The starting design is an antibody Fv, one heavy and one light variable domain, sitting on a DUF1801 domain-containing protein from Actinomycetes. Both chains take part, so their loops cover a broad patch of helix, strand and loop on the target.

Target, DUF1801 domain-containing protein: MDEAVRRYRDEIAGPHQPLFDRLHRLILTTCPDAEVALSYGMPTYRVGTRRLNVGAWKHGLSLYVSPNRDGGFSTRHPELAAGKGTIKLSTDAAAGISDKEFQDLIRAALCN
Starting design, VH and then VL: VH: EVQLVQSGAEVKKPGASVKVSCKASGYISSSIDAYWVRQAPGQGLEWIGEIRTFEDEINFNEKFKSRATLTVDTSTSTAYLELSSLRSEDTAVYYCARMDIDTYWGQGTLVTVSS VL: DIQMTQSPSSLSASVGDRVTITCKASQNVNQLLAWFQQKPGKAPKGLIRSADLLESGVPSRFSGSGSGTDFTLTISSLQPEDFATYYCQQYFNMVFTFGQGTKVEIK

The two are predicted to dock like this:
């Protein structure tokens, strides 16, 4: 893990750190070619010209994806959609989302 | 500890160019990014543009796009802003900044354009 | 470009006052909004990221809130060192923009 990304993870509020670790693992196992760095003060995952950003907020994490590249996630989970291309995950809501659902999202965003 | 150290003050005539440097030290990220902001005397902050080495992107405020050049020397961890065709209204303090874990700012570089 | 409009442009306050500054974006910026403090002759200093996350070393009397287009910076009990100009900045799209600034002056 890039050192700046590791420090960002360590500074996330403690209850949300497991969600970051889960998403980080799922991103890198789903798209093994993905690179990660800190960009705009948040972890940014990249494959070629495709991007997926993971940023902390008060009650969890947000995923920033292209609106047309979320694999239908926002349609299946409209309560988690927060404007175009933003998926707003409270830590409690994320516990109800399967790894497969996240993997489908990640694949569509980065490596499909 | 991350520090951004900028080059010294410059006095230029209208029509000249200026190149401001911004050297990063104490940095732990593999990417060298910077964005540039200026502040004319008594005025607010105005974003000029940015260079992102991880994303391989350069973006500009349209106002500056024809006159500004942003570069990075990765071997020295130094970002550069070059602004050409200077006018008196380009007189300002020029800052480099970087959004990382925290936001880091250079100390500023005064550029004075007068005839 | 996304226009950022701060209110008020200036205010006078006393030590101990609760101060509220608003920032309105012309279009949705999600939570990708930062707040900066600047004192005369000094570089800006980061206060808040992601609308509500304090940067390292920033006193807890500072707080941020909002999402989408409407954002607020609050200082719960103003201190002598808080007299400064405050700027919001969106970093949602490829062209960042700042608010025009809010000057907080001693009453």
């Amino acid at each position: 893990m890039d050192e700046a990304v590791r420090r960002y993870r360590d500074e996330i509020a403690g209850p949300h750190q497991p969600l970051f670790d889960r998403l980080h693992r799922l991103i890198l196992t789903t798209c093994p070619d993905a690179e990660v760095a800190l960009s705009y003060g948040m972890p940014t995952y990249r494959v070629g010209t495709r991007r997926l950003n993971v940023g902390a907020w008060k009650h969890g994490l947000s995923l920033y994806v292209s609106p047309n590249r979320d694999g239908g996630f926002s349609t299946r989970h409209p309560e988690l959609a927060a404007g175009k291309g933003t998926i707003k995950l409270s830590t409690d809501a994320a516990a109800g989302i399967s790894d497969k659902e996240f993997q489908d999202l990640i694949r569509a965003a980065l490596c499909n | 500890e991350v520090q951004l150290v900028q080059s010294g003050a410059e006095v230029k005539k209208p029509g000249a160019s200026v190149k401001v440097s911004c050297k990063a030290s104490g940095y732990i990220s593999s990417s060298i990014d910077a964005y540039w902001v200026r502040q004319a005397p008594g005025q607010g902050l105005e974003w000029i543009g940015e260079i992102r080495t991880f994303e391989d992107e350069i973006n500009f405020n349209e106002k500056f796009k024809s006159r500004a050049t942003l570069t990075v020397d990765t071997s020295t961890s130094t970002a550069y802003l070059e602004l050409s065709s200077l006018r008196s209204e380009d007189t300002a303090v020029y800052y480099c900044a970087r959004m990382d874990i925290d936001t880091y700012w250079g100390q500023g570089t005064l550029v004075t354009v007068s005839s | 470009d996304i226009q950022m409009t701060q209110s008020p442009s200036s205010l006078s306050a006393s030590v101990g006052d609760r101060v509220t500054i608003t920032c309105k974006a012309s279009q949705n910026v999600n939570q990708l909004l930062a707040w900066f403090q600047q004192k005369p002759g000094k570089a800006p200093k980061g206060l808040i990221r992601s609308a509500d996350l304090l940067e390292s070393g920033v006193p807890s009397r500072f707080s941020g809130s909002g999402s989408g287009t409407d954002f607020t910076l609050t200082i719960s009990s103003l201190q002598p060192e808080d007299f400064a100009t405050y700027y919001c900045q969106q970093y949602f799209n490829m062209v960042f923009t700042f608010g025009q600034g809010t000057k907080v002056e001693i009453k």

The structures and binding effects described here are all computed, and only experiments could confirm them. Binder residues carry the prefix H: (heavy chain) or L: (light chain), residues without a prefix belong to the target, and numbering runs sequentially along each chain.

In the starting model, the heavy chain covers one side of the patch. In CDR-H2, H:Phe54 lies against a strand surface formed by Glu35, Val36, Ala37, Thr44 and Arg46, while H:Glu50 and H:Arg52 hydrogen-bond to Tyr40. H:Glu55 bonds to Ser39 and lies along Arg51, with which H:Glu57 forms a salt bridge. In CDR-H3, H:Met99 covers Tyr40, and H:Ile101 reaches Arg7, Tyr8 and Leu38. The light chain takes the other side: L:Asn30 and L:Gln31 bond to Thr86 and Lys88, L:Leu32 meets Met42 and Tyr64, L:Leu53 rests on Ala56 and Trp57, and L:Phe96 touches Tyr40.

The first candidate carries H:Ser31Asn/H:Ile58Thr. Predicted binding is stronger, so it becomes the baseline. Position 31, in CDR-H1, only grazes Leu38 as serine, and as asparagine grazes Ala37 too. Position 58, in CDR-H2, has no lasting contact either way. The new contacts appear on the light chain, where L:Asn28 and L:Ser50 bond to the backbones of Ala82 and Ala56. The direct contacts do not explain the gain, and the two substitutions cannot be separated.

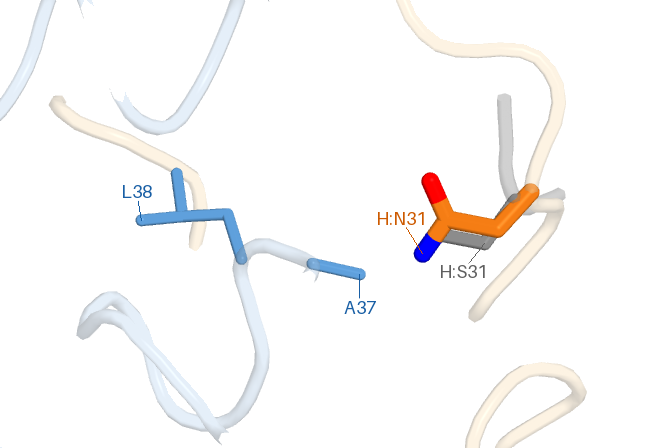
H:Ser31Asn near Ala37 and Leu38, with the old side chain in gray, the new one in orange and the target's residues in blue. These views use one predicted model apiece and draw its polar contacts as dashes; the discussion ignores those that don't recur across predictions.

Next comes L:Gln31His, a single substitution in CDR-L1. The modelled interaction gets much stronger, and histidine stays in the baseline. Glutamine lies against Trp57 and Lys88 and hydrogen-bonds to the lysine; histidine keeps both neighbors but gives up that bond. A likely reason is that its flat aromatic ring suits the face of Trp57 better than a flexible chain does. Nearby, L:Gln27 now bonds to Lys84.

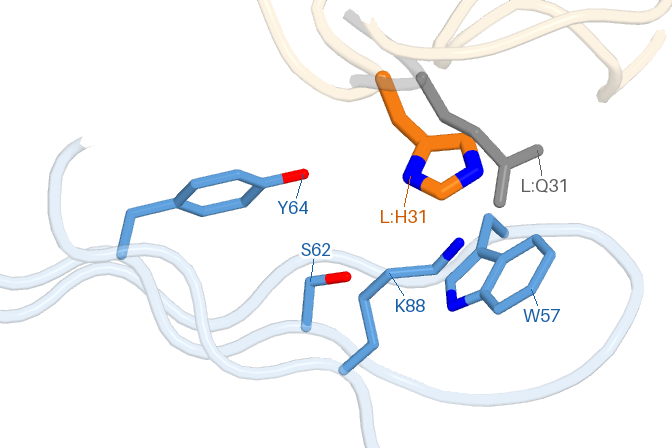
L:Gln31His with Trp57, Ser62, Tyr64 and Lys88.

The next candidate pairs H:Glu57Tyr with L:His31Pro. Predicted binding is much weaker, and the baseline stands. In CDR-H2, H:Glu57 has a salt bridge with Arg51; tyrosine, which has no negative charge to offer, finds no lasting partner. In CDR-L1, proline leaves Trp57 and Lys88 and rests on Tyr64 instead, while neighboring light-chain bonds to Lys84 and Thr86 disappear. Both changes plausibly hurt, but the pair does not show how much each contributes.

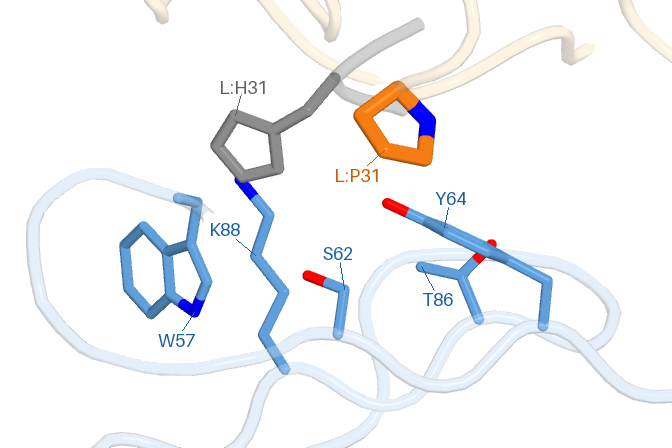
L:His31Pro with Trp57, Ser62, Tyr64, Thr86 and Lys88.

L:Phe96Tyr changes one residue in CDR-L3, adding a single hydroxyl group. The modelled interaction gets much weaker, so phenylalanine remains. Yet the contacts hardly register the change: both rings lie against Tyr40, and H:Met99 even gains contact with Gly41. The added polar group may be poorly accommodated here, but the contacts themselves do not account for so large a loss.

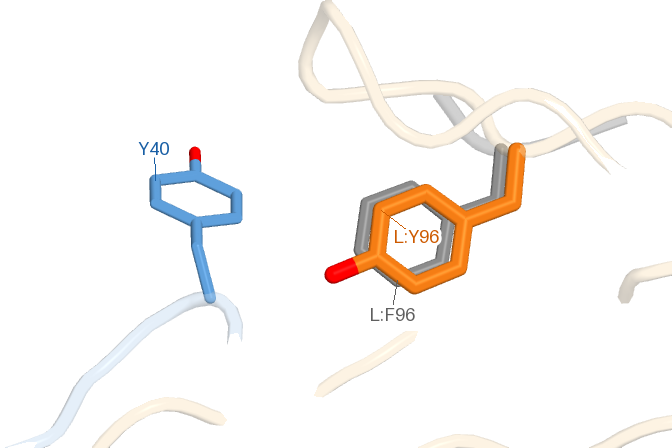
L:Phe96Tyr beside Tyr40.

L:His31Phe returns to the CDR-L1 position next to Trp57 and Lys88. Predicted binding is much weaker, and the baseline keeps its histidine. Although phenylalanine is also a flat ring, the model cannot place it with confidence, so its contacts are unknown. Aromaticity alone is evidently not enough in these predictions; the polar character of histidine probably matters as well, next to a lysine.

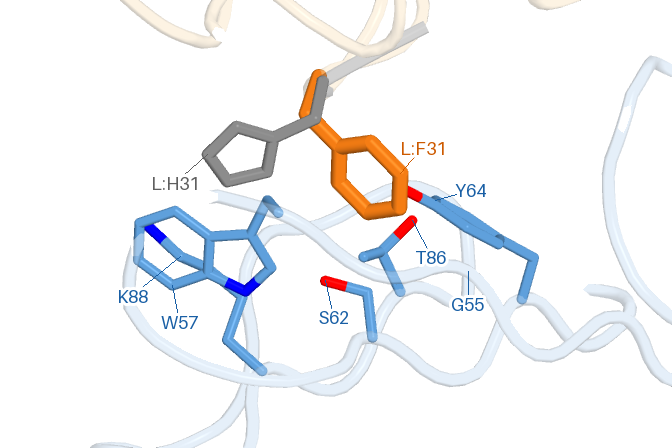
L:His31Phe, the variant laid onto the earlier design's pose, with Gly55, Trp57, Ser62, Tyr64, Thr86 and Lys88.

H:Phe54Leu/L:Tyr91Ile touches CDR-H2 and CDR-L3 together. The modelled interaction gets much weaker, and neither substitution is kept. The binder shifts on the target. H:Phe54 had covered Glu35, Val36, Ala37, Thr44 and Arg46; leucine ends up against Arg51, Val65 and Ser66. L:Tyr91 has only slight contact with the target before and after. Leucine's smaller, non-aromatic side chain may anchor this surface less well, though the pairing leaves that unproven. The shift also costs the bonds from H:Asn31 to the backbone of Leu38 and from H:Glu55 to Ser39.

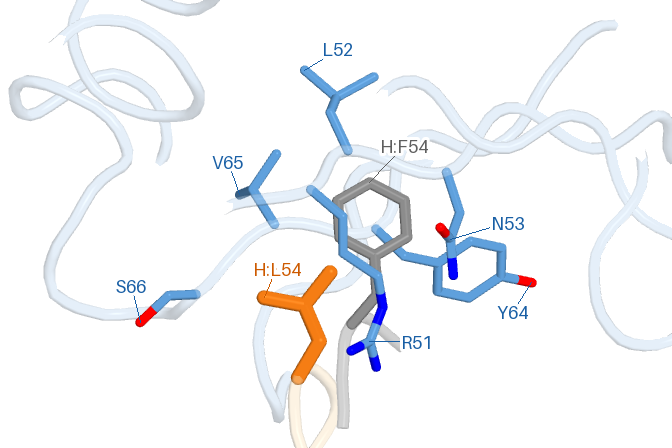
H:Phe54Leu, the old binder laid onto the new pose, with Arg51, Leu52, Asn53, Tyr64, Val65 and Ser66.

H:Asn31Asp swaps one CDR-H1 side chain for another of nearly the same size, but with a negative charge. Predicted binding is much weaker, and asparagine stays. In the baseline, H:Asn31 hydrogen-bonds to the backbone of Leu38. The aspartate has no reliable modelled position, so its fate is unclear. With size almost unchanged, the added charge is the likeliest culprit.

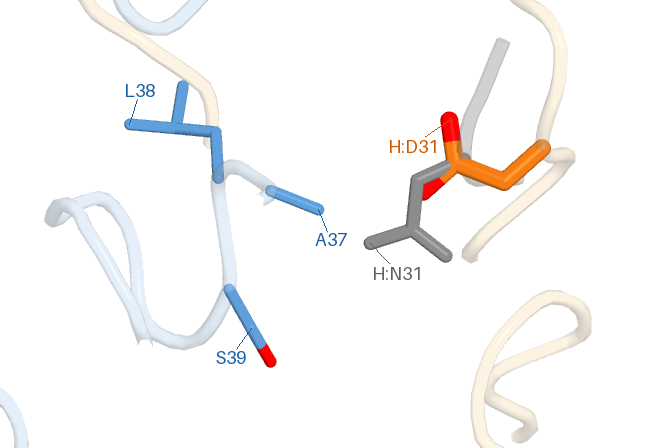
H:Asn31Asp, the variant laid onto the earlier design's pose, with Ala37, Leu38 and Ser39.

H:Ile101Gln/L:Phe96Tyr combines a CDR-H3 change with the tyrosine already seen alone. The modelled interaction gets much weaker, leaving the baseline unchanged. H:Ile101 sits against Arg7 and Tyr8. Glutamine makes hydrogen bonds to Arg7 and Glu11 but leaves Tyr8, while L:Tyr96 still covers Tyr40. New polar bonds do not rescue the candidate. Because L:Phe96Tyr is just as unfavorable in rank by itself, the glutamine's own effect stays hidden.

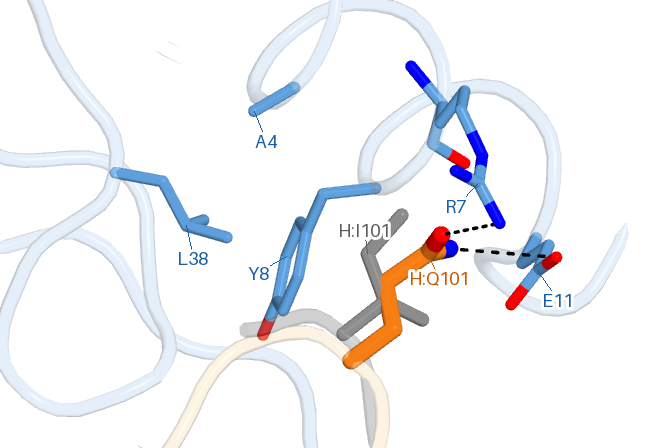
H:Ile101Gln with Ala4, Arg7, Tyr8, Glu11 and Leu38.

With H:Met99Tyr/L:Ser50Gly, CDR-H3 and CDR-L2 change at once. Predicted binding is much weaker, and both original residues are retained. H:Met99 lies over Tyr40, whereas L:Ser50 bonds to the backbone of Ala56 and touches Trp57. Neither replacement is placed confidently. Glycine has no side chain with which to renew the serine's bond, a plausible part of the loss, but the share due to tyrosine cannot be told.

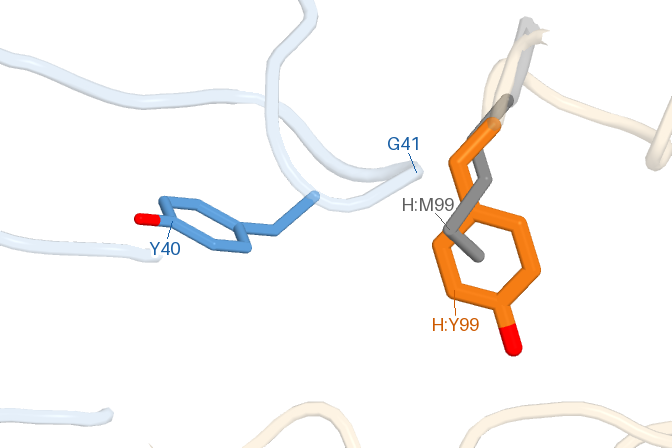
H:Met99Tyr with Tyr40 and Gly41.

H:Asp100Ala/L:Tyr91Gly trims side chains in CDR-H3 and CDR-L3. The modelled interaction gets weaker, though not drastically, and the baseline holds. H:Asp100 makes only glancing contact with Ala4, Leu38 and Gly41, and alanine keeps a little of it; L:Tyr91 grazes Tyr40 and Met42, and glycine reaches nothing. The larger changes are indirect: H:Met99 leaves Tyr40 and L:Leu32 leaves Met42. Losing side-chain bulk may loosen the loops, but which substitution matters is open.

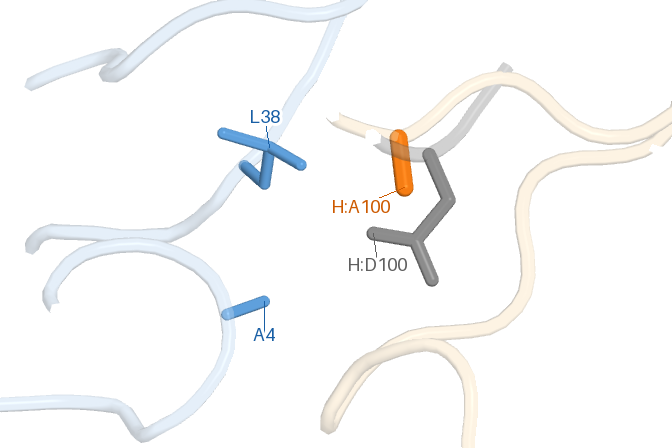
H:Asp100Ala with Ala4 and Leu38.

L:Asn30Ala/L:Phe96Ile alters CDR-L1 and CDR-L3. Predicted binding is stronger, and this candidate becomes the baseline. L:Asn30 had hydrogen-bonded to Thr86; alanine gives that up but rests on both Thr86 and Tyr64. Isoleucine, unlike phenylalanine, has no steady contact with the target. Elsewhere, H:Asp100 gains a salt bridge with Arg7, and L:Arg49, a framework residue, gains one with Glu11. These new charge pairs may outweigh the lost contacts, but the credit cannot be divided between the two substitutions.

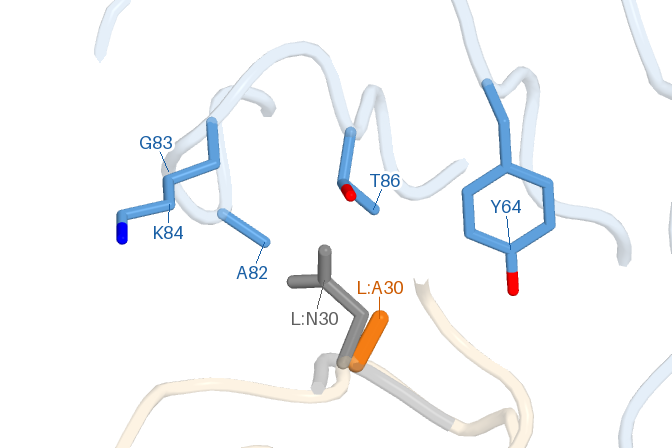
L:Asn30Ala with Tyr64, Ala82, Gly83, Lys84 and Thr86.

H:Ile101Val removes just one carbon from a CDR-H3 side chain. The modelled interaction gets weaker, so isoleucine stays. Both residues touch Arg7, Tyr8 and Glu11, and the difference shows around them: L:Arg49 trades its salt bridge with Glu11 for a bond to the backbone of Gly41, and L:Ala30 loses Tyr64. The shorter side chain probably fills the space less fully.

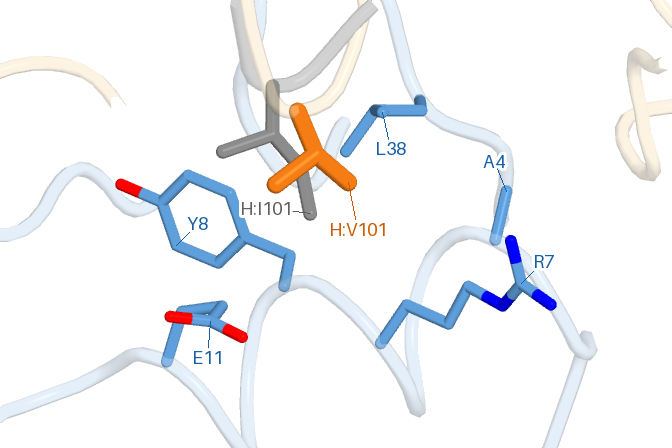
H:Ile101Val with Ala4, Arg7, Tyr8, Glu11 and Leu38.

H:Asp100Glu/L:Met94Gly lengthens an acid in CDR-H3 and strips a side chain from CDR-L3. Predicted binding is about the same, and the baseline is left as it was. H:Asp100 has a salt bridge with Arg7; glutamate loses it, only brushing Ala4, Leu38 and Gly41. Position 94 skims Tyr40 in both versions. H:Ile28 gains contact with Ala4, which may offset some of the loss, though the contacts do not settle the matter.

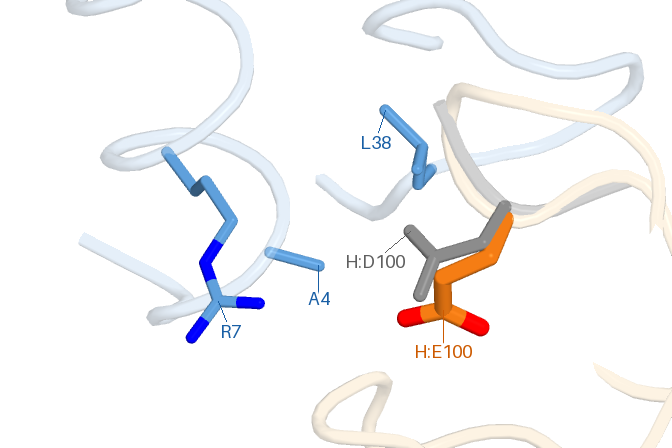
H:Asp100Glu with Ala4, Arg7 and Leu38.

H:Asn31Ser/H:Ile101Ser puts serine in both CDR-H1 and CDR-H3. The modelled interaction gets much weaker, and neither change is adopted. At position 31, the bond to the backbone of Leu38 gives way to faint contact with Ala37 and Leu38. At position 101, serine keeps Tyr8 and bonds to Glu11 but no longer rests on Arg7, and L:Arg49 loses its salt bridge with Glu11. A small polar side chain is probably a poor stand-in for isoleucine's greasy bulk, but the two losses arrive together.

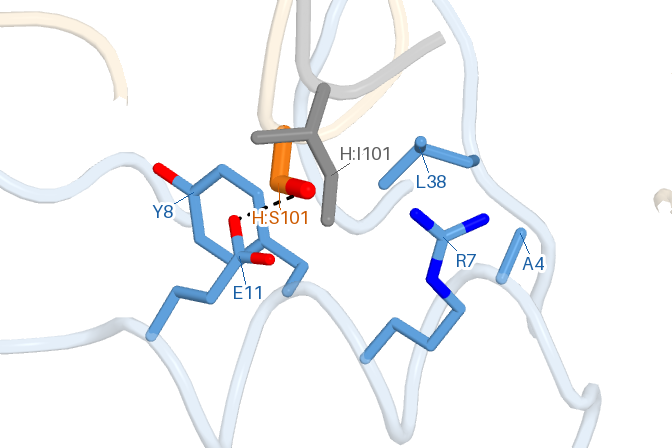
H:Ile101Ser with Ala4, Arg7, Tyr8, Glu11 and Leu38.

H:Glu55Tyr/L:Ala30Pro modifies CDR-H2 and CDR-L1. Predicted binding is much weaker, and the baseline persists. H:Glu55 bonds to Ser39 and lies along Arg51, while L:Ala30 sits against Tyr64 and Thr86. Neither new residue has a dependable placement. Tyrosine cannot supply the negative charge that suits Arg51, a likely cost, but proline's contribution is not isolated.

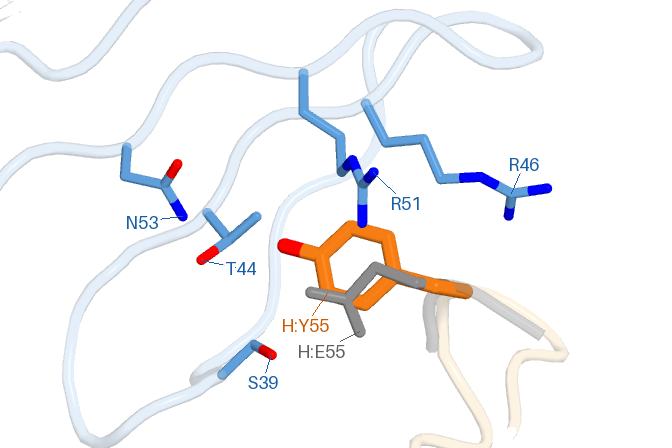
H:Glu55Tyr, the variant laid onto the earlier design's pose, with Ser39, Thr44, Arg46, Arg51 and Asn53.

H:Ile28Asn/H:Phe54Leu affects CDR-H1 and CDR-H2. The modelled interaction gets much weaker, and both substitutions are dropped. H:Ile28 has no lasting contact in the baseline, whereas H:Phe54 covers the Glu35, Val36, Ala37, Thr44 and Arg46 surface, and its backbone bonds to Arg46. The new side chains cannot be placed reliably. As before, losing the aromatic ring is a reasonable suspect, and again leucine comes with a partner.

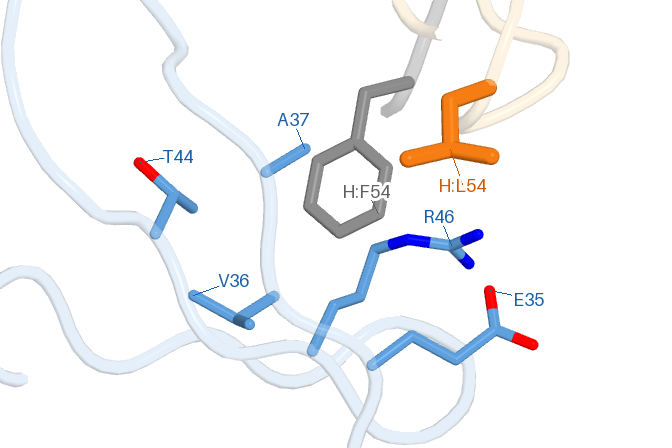
H:Phe54Leu with Glu35, Val36, Ala37, Thr44 and Arg46.

H:Asp100Glu/L:Leu53Phe joins the longer CDR-H3 acid to a bulkier CDR-L2 residue. Predicted binding is much weaker, and the baseline remains in place. Glutamate again loses the salt bridge with Arg7. L:Leu53 rests on Ala56, Trp57 and Lys58, but phenylalanine merely grazes Glu11, and the bond from L:Ser50 to the backbone of Ala56 goes too. The larger ring probably does not fit where leucine does. The same glutamate was roughly neutral beside L:Met94Gly, which points toward phenylalanine without proving it.

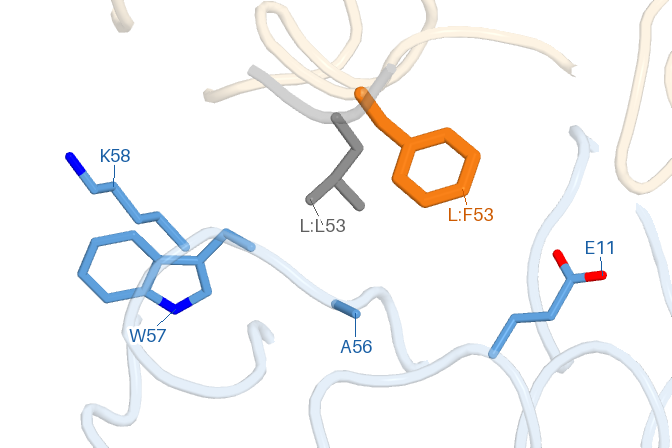
L:Leu53Phe with Glu11, Ala56, Trp57 and Lys58.

The best design overall is therefore the L:Asn30Ala/L:Phe96Ile candidate, which also carries H:Ser31Asn, H:Ile58Thr and L:Gln31His. Its predicted binding is much stronger than that of the starting design.

Final design, VH and then VL: VH: EVQLVQSGAEVKKPGASVKVSCKASGYISSNIDAYWVRQAPGQGLEWIGEIRTFEDETNFNEKFKSRATLTVDTSTSTAYLELSSLRSEDTAVYYCARMDIDTYWGQGTLVTVSS VL: DIQMTQSPSSLSASVGDRVTITCKASQNVAHLLAWFQQKPGKAPKGLIRSADLLESGVPSRFSGSGSGTDFTLTISSLQPEDFATYYCQQYFNMVITFGQGTKVEIK

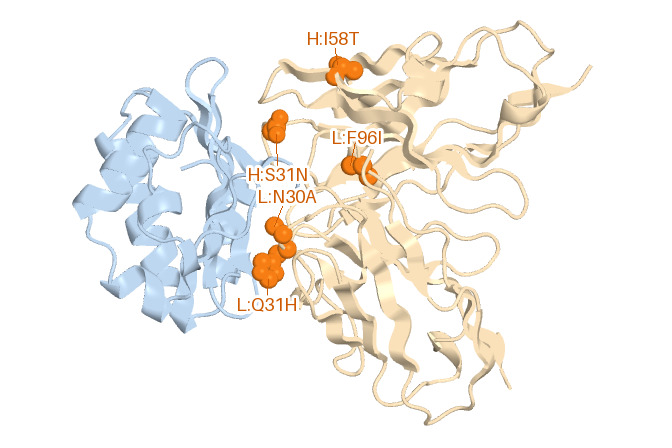
The whole final complex, with the target in pale blue, the binder in pale orange and the side chains that differ from the start as orange spheres.

What does this target want from a binder? The predictions favor an aromatic residue at H:54 over the strand surface from Glu35 to Arg46, and acids at H:55 and H:57 near the positive charge of Arg51, although every test of these positions came with a second substitution. H:31 favors neutral asparagine, which can bond to the backbone of Leu38; aspartate is clearly disfavored. H:101 favors the full bulk of isoleucine beside Arg7, Tyr8 and Glu11, since even valine costs something. Aspartate at H:100 can pair with Arg7, but its importance is uncertain.

On the light chain, the clearest preference is histidine at L:31, facing Trp57 and Lys88: glutamine, phenylalanine and, in a pair, proline all fare worse. Small alanine at L:30 and leucine at L:53 look suitable, with the evidence again coming from pairs. At L:96, tyrosine is best avoided, while isoleucine is acceptable even without touching the target. The broader caution is that a new hydrogen bond, or a preserved contact, does not guarantee stronger predicted binding; shape, charge and the surrounding loops have to agree as well.